Scientist: The target is GTP cyclohydrolase from Sphingomonadaceae: MIVAILTYKTPLETVDLHRAAHIDWLRNRYADGSMLASGRQTPPTGGVLLLRGTRAAAEALLAEDPFAVHDVADYALHEFTPTMTAPGLEALAE

The starting design is a minibinder of 63 residues: NKTEEEKKEEVIKAMDRYFEDTLEATGDEEKAMALTSKMLSRLIKDYEEGKYDYEDLALMIDN

All structures and effects of swaps here come from computed predictions of the complex, not from measurements.

The first swap is Y52E, in a binder loop. Is this variant a weaker or stronger partner for the target?

Colleague: Weaker, the prediction suggests. Neither it nor the starting design docks in a reliable way, so there are no contacts to explain the loss.

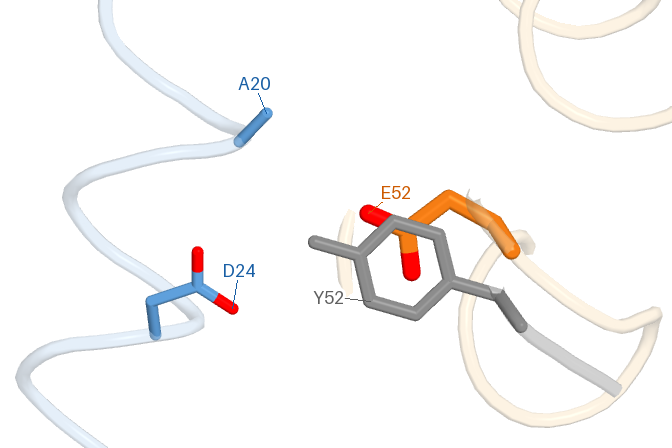
The Y52E swap, with the old side chain in gray, the new one in orange, and target Ala20 and Asp24 in blue. Throughout, dashed lines are the polar contacts of just the one model drawn; only those that persist from model to model count as bonds in the text.

Scientist: D62P changes the binder's third helix. If built, would this variant beat the running best, still the starting design?

Colleague: Probably not; it is predicted to fall short. Its placement is also uncertain. Proline restricts the backbone and lacks an amide hydrogen, which may be the trouble.

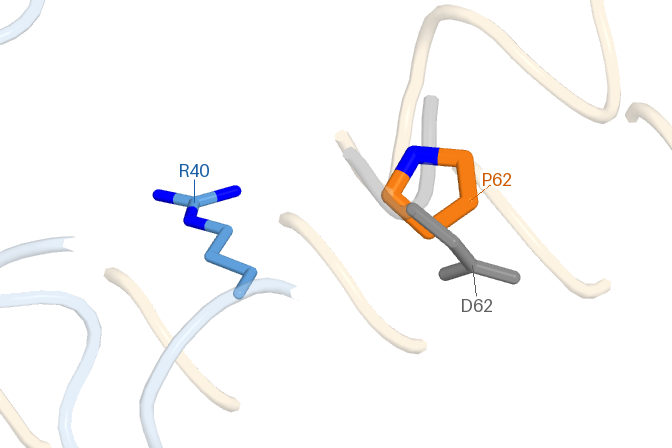
The D62P swap beside target Arg40.

Scientist: Y52F keeps the loop residue's ring and removes its hydroxyl. How would you describe the impact on binding?

Colleague: Negative, by the prediction. The hydroxyl may matter, but without a trustworthy pose that is only a guess.

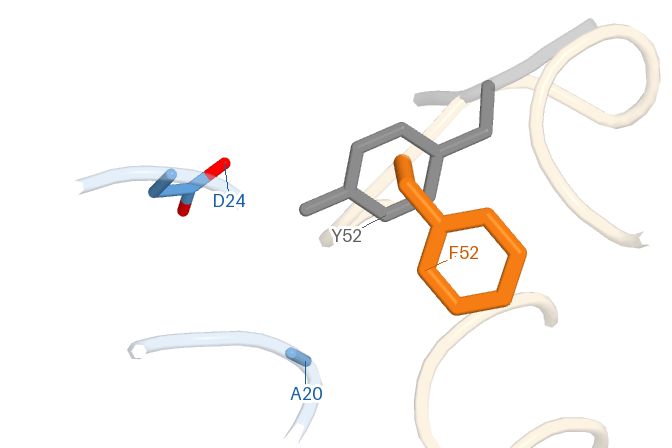
The Y52F swap with target Ala20 and Asp24.

Scientist: Binder Thr22, in the first helix, has no contacts we can assign. Does T22I make the association less stable?

Colleague: No, the predicted association becomes far more stable, and this variant is now the running best. The binder takes a definite position, with its Ile22 against target Leu12. Replacing a polar hydroxyl with more hydrocarbon probably gives that leucine a better hydrophobic partner.

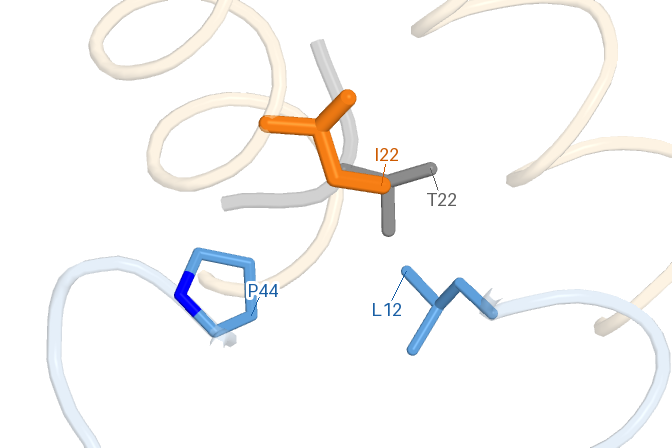
The T22I swap with target Leu12 and Pro44.

Scientist: Next door, binder Asp21 forms a salt bridge with target Arg40 and rests against Pro44. Would adding D21W improve our hit?

Colleague: No, it is a large predicted setback, and the docking becomes uncertain again. Tryptophan cannot supply the negative charge that pairs with the arginine, which is a likely cause.

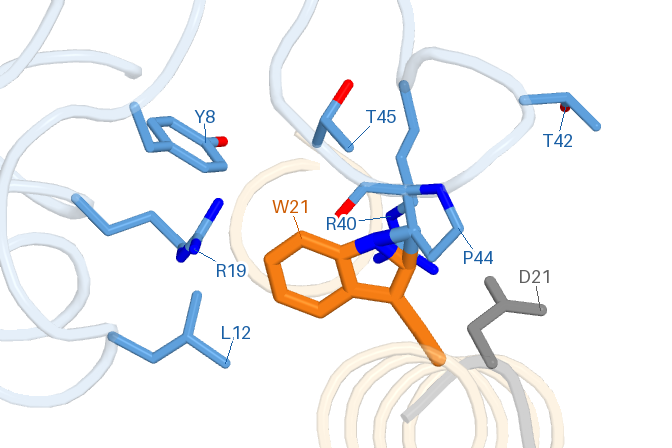
The D21W swap amid target residues including Leu12, Arg19, Arg40 and Pro44.

Scientist: In the running best, binder Tyr52 lies against target Ala20 and Asp24 and hydrogen-bonds to the latter. Tell me if Y52K compromises binding.

Colleague: Yes, predicted binding is badly compromised. The lysine still touches target Ala20 and makes a salt bridge with Asp24, while binder Leu59 gains contact with target Ile23. But binder Asp21 leaves target Pro44, and binder Met60 loses its backbone hydrogen bond to target Arg19. A charge pair apparently cannot replace the fit of tyrosine's ring and hydroxyl.

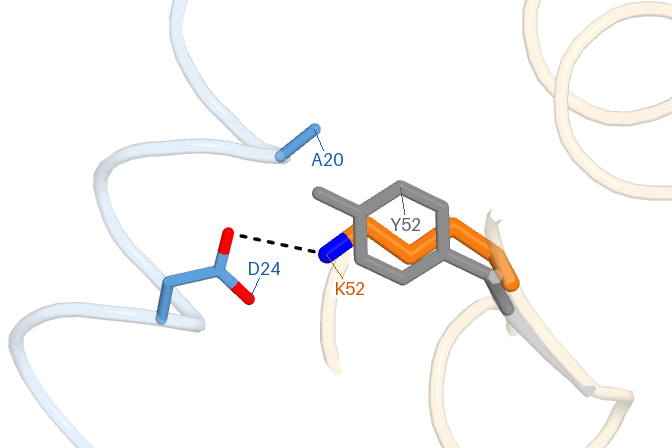
The Y52K swap with target Ala20 and Asp24.

Scientist: D21S puts a small polar residue where the binder's aspartate meets target Arg40 and Pro44. Is this variant a weaker or stronger partner?

Colleague: Far weaker, it appears from the prediction, with no dependable pose. Since both a small and a bulky replacement fail, the missing charge is a better explanation than size.

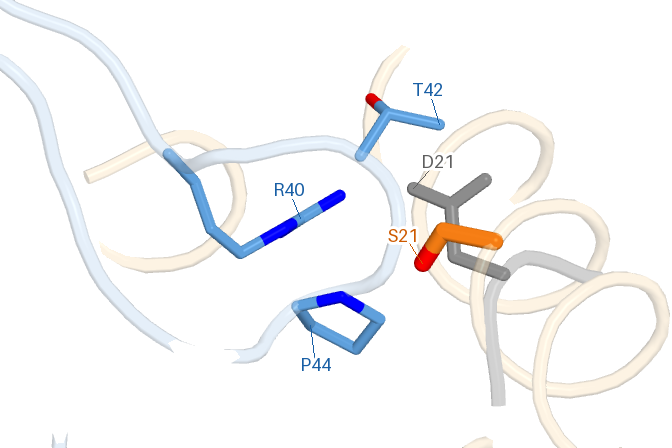
The D21S swap with target Arg40, Thr42 and Pro44.

Scientist: Binder Asp46, in the second helix, only grazes target Ala20. Assuming the D46L variant were built, would it beat the running best?

Colleague: Most likely, yes, and it joins T22I in the running best. The leucine is modelled snugly against target Ala20, and binder Tyr18 gains packing with target Asp16. Alanine's methyl group probably suits a nonpolar neighbor better than a carboxylate, which is costly to pull out of water.

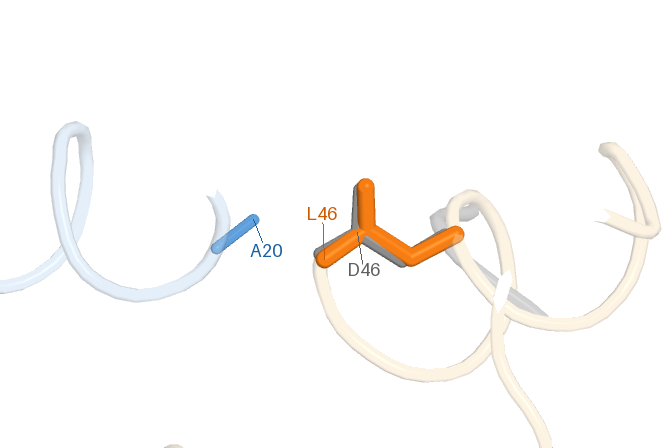
The D46L swap beside target Ala20.

Scientist: In the same helix, binder Leu35 leans on target Glu13. What impact does L35V have on binding?

Colleague: A positive one is predicted, so this swap is carried forward too. Valine keeps the contact with target Glu13, and binder Tyr18 now also lies against target Arg40. The shorter side chain may let the helices settle better, though the contacts don't establish that.

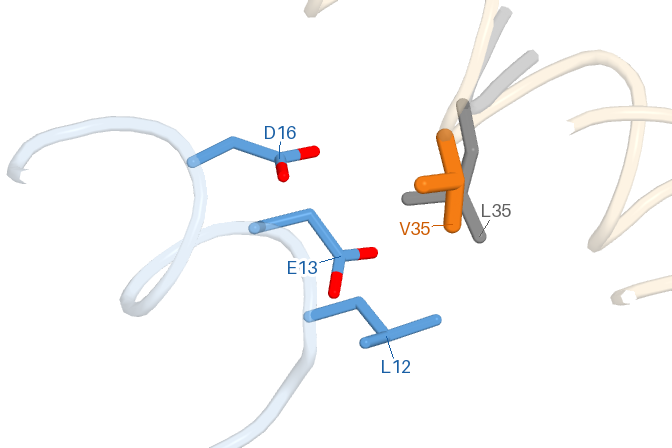
The L35V swap with target Leu12, Glu13 and Asp16.

Scientist: Binder Ile61, in the third helix, hydrogen-bonds through its backbone to target Arg40. Does I61E destabilize the association?

Colleague: Yes, the computed association is far less stable, and the binder has no reliable placement. Glutamate near arginine might look attractive, but the existing bond needs a well-positioned backbone. Isoleucine may help hold that stretch in shape.

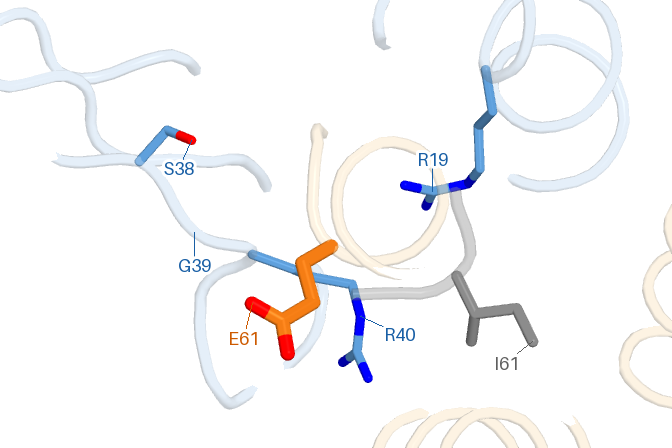
The I61E variant laid onto the earlier design's pose, with target Arg19, Ser38, Gly39 and Arg40.

Scientist: Binder Glu9, in the first helix, has no consistent contact with the target. Would moving to the E9Q variant improve our hit?

Colleague: No, it is predicted to be a lateral change, and it isn't kept. Glutamine makes no lasting contact either. A hydrogen bond appears between binder Tyr18 and target Arg19, without evident benefit.

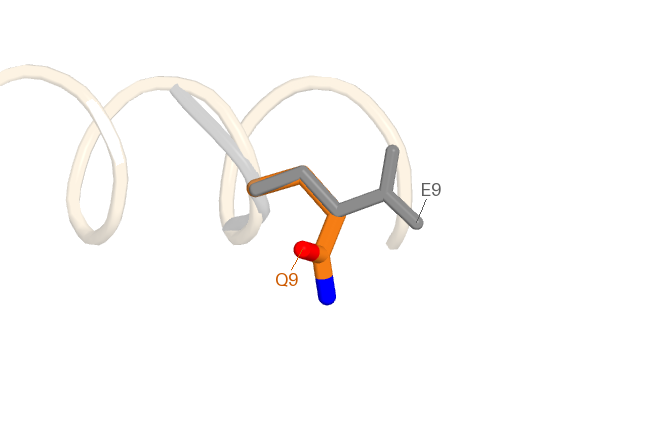
The E9Q swap, with no target residue near enough to draw.

Scientist: Binder Leu59, in the third helix, just brushes target Ile23 and Arg27. Tell me whether L59W compromises binding.

Colleague: No, predicted binding is intact but no better, so leucine stays. Tryptophan makes fuller contact with both target residues, which suggests that covering more surface here adds little.

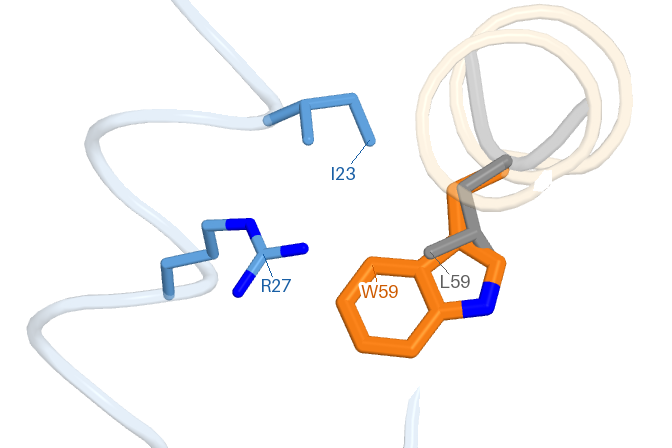
The L59W swap with target Ile23 and Arg27.

Scientist: From the second helix, binder Arg42 hydrogen-bonds to the backbone of target Asp16 and Leu17 and lies against that leucine. Is the R42W variant a weaker or stronger partner?

Colleague: Weaker, as modelled. Tryptophan touches both residues but keeps only the bond to target Asp16. Binder Tyr18 gives up target Asp16 for Pro44, binder Asp21 shifts from target Pro44 to Thr42, and binder Arg17 comes close to the like-charged target Arg40. The original arginine's reach and hydrogen bonds probably keep the interface aligned.

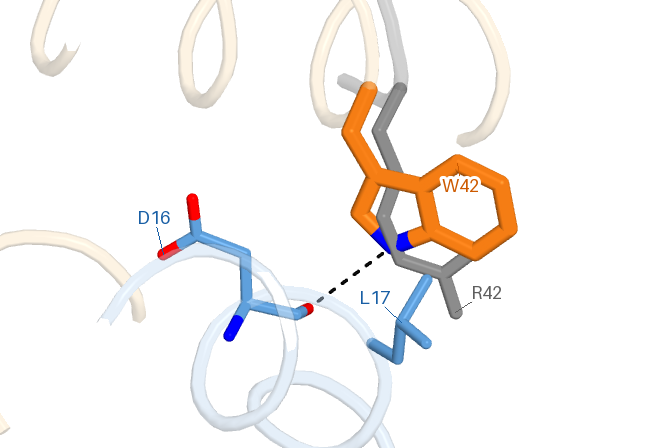
The R42W swap with target Asp16 and Leu17.

Scientist: Binder Asp62 meets target Arg40 through a salt bridge and a hydrogen bond between their backbones. Would a D62E variant outdo the running best?

Colleague: Probably not; they are expected to be even, and aspartate stays. Glutamate preserves both interactions, so the extra length seems easily accommodated.

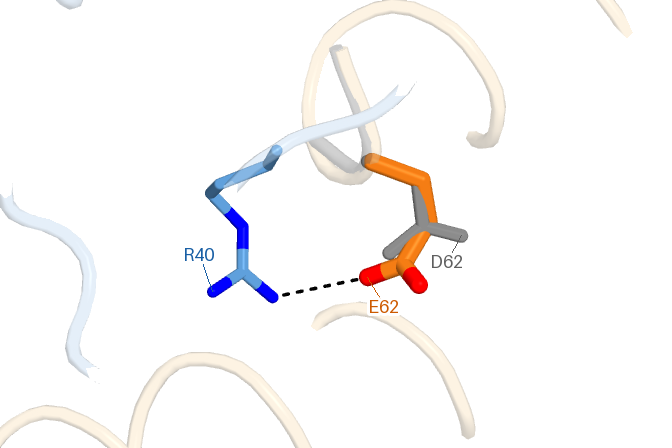
The D62E swap beside target Arg40.

Scientist: Binder Glu49, in the second helix, makes no persistent target contact. How would you describe the impact of E49N?

Colleague: Negligible, according to the prediction, and the swap is dropped. Asparagine doesn't engage the target either, which probably explains the tie.

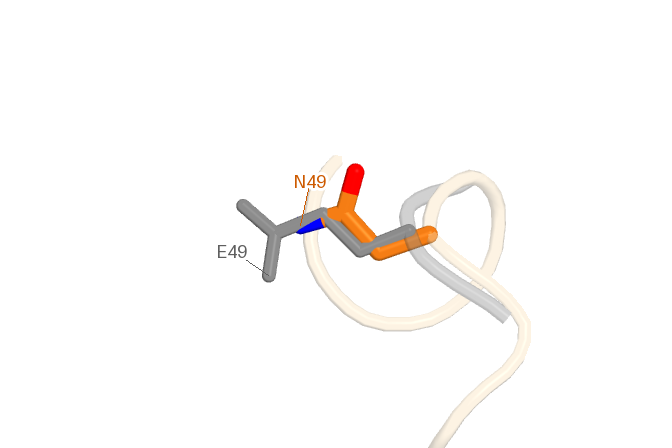
The E49N swap, with no target residue within drawing range.

Scientist: Back at binder Asp62, D62L removes the charge that pairs with target Arg40. Does that make the association less stable?

Colleague: No, computed stability is about the same, and the running best stands. The salt bridge goes, the backbone bond survives, and binder Tyr18 gains contact with target Pro44. The backbone seems to be what counts here, which would fit the earlier loss with proline.

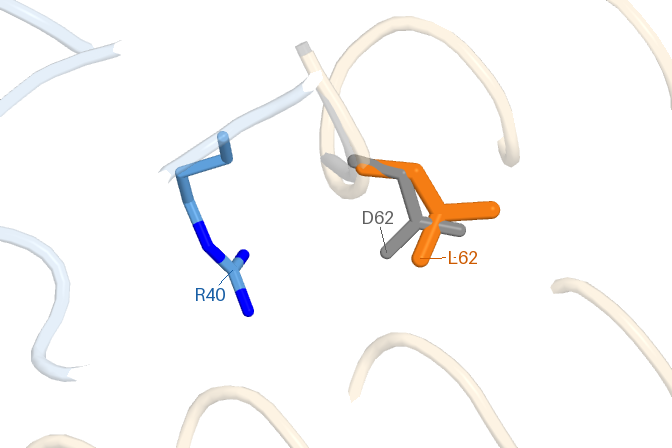
The D62L swap beside target Arg40.

Scientist: In the third helix, binder Met60 nestles against target Arg19, Ala20 and Ile23, and its backbone hydrogen-bonds to that arginine. Would switching to M60E improve our hit?

Colleague: No, a large setback is predicted, with no trustworthy pose left. Methionine covers a largely nonpolar patch, where burying a carboxylate probably costs more than the nearby arginine can repay.

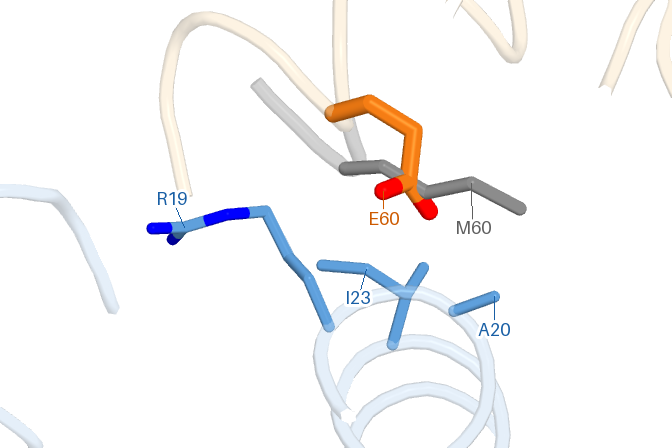
The M60E swap with target Arg19, Ala20 and Ile23.

Scientist: Binder Tyr18, in the first helix, touches target Asp16 and Arg40 and hydrogen-bonds to the aspartate. Tell me if Y18F compromises binding.

Colleague: Yes, predicted binding suffers. The ring leaves target Asp16 and sits against Arg40 and Pro44. Binder Ile22 moves from target Leu12 to Pro44, and binder Asp21 from target Pro44 to Thr42. Binder Ala25 reaches target Pro43, while binder Val35 loses target Glu13. The hydroxyl may be a tether that stops the first helix sliding toward the target's loop.

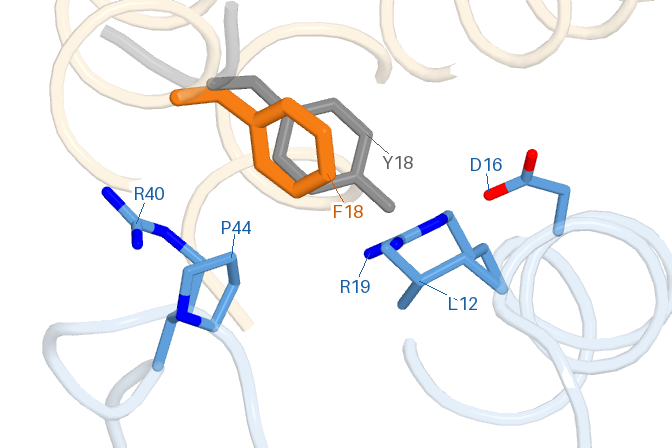
The Y18F swap with target Leu12, Asp16, Arg19, Arg40 and Pro44.

Scientist: The binder's C-terminal Asn63 rests on target Ile23 and Leu26. It hydrogen-bonds to target Ser38 and the backbone of Gly39, and through its own backbone to target His22. Is the N63D variant a weaker or stronger partner?

Colleague: Weaker, the prediction indicates. Aspartate touches target Ile23 and Ser38 and keeps the serine bond, but loses target Leu26 and Gly39, and its backbone bond moves from target His22 to Arg19. Asparagine's amide can donate a hydrogen bond where a carboxylate cannot, and its neutrality probably suits these hydrophobic neighbors.

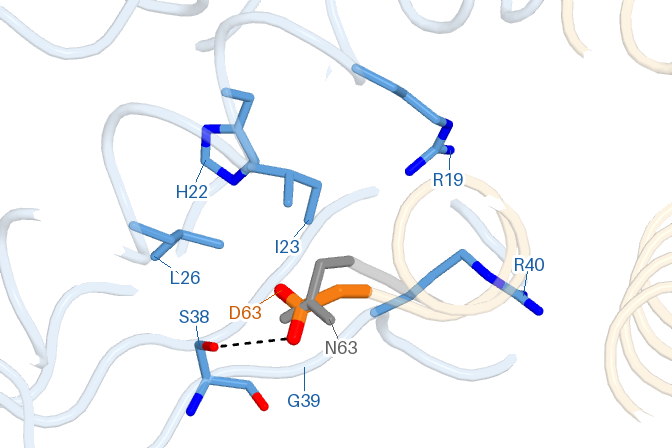
The N63D swap with target Arg19, His22, Ile23, Leu26, Ser38 and Gly39.

Scientist: Which design is best overall?

Colleague: T22I+L35V+D46L, which has a confidently modelled interface and is predicted to bind far better than the start. Its sequence is: NKTEEEKKEEVIKAMDRYFEDILEATGDEEKAMAVTSKMLSRLIKLYEEGKYDYEDLALMIDN

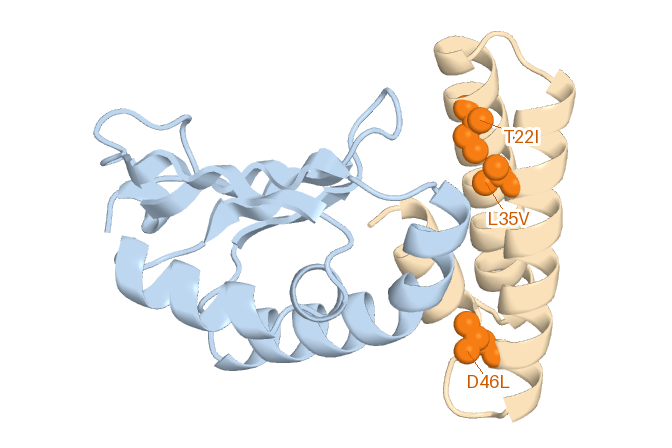
The whole final complex, with the target in pale blue, the binder in pale orange, and the side chains changed by T22I+L35V+D46L as orange spheres.

Scientist: What does this target want from a binder?

Colleague: The predictions favor nonpolar side chains along the target's helical face: binder Ile22 on target Leu12, binder Leu46 on target Ala20, binder Met60 across target Arg19, Ala20 and Ile23, and the compact binder Val35 by target Glu13.

They also favor specific polar partners. Binder Asp21 supplies a negative charge for target Arg40, and binder Tyr18 and Tyr52 offer rings and hydroxyls to target Asp16 and Asp24, respectively. Binder Arg42 and Asn63 provide hydrogen-bond donors for the target's backbone.

Binder positions 9, 49 and 59 tolerate the swaps tried, and position 62 seems mainly to need its backbone bond. The predictions argue against proline there, against acidic side chains at binder positions 60, 61 and 63, and against trading those polar partners for extra bulk or a new salt bridge.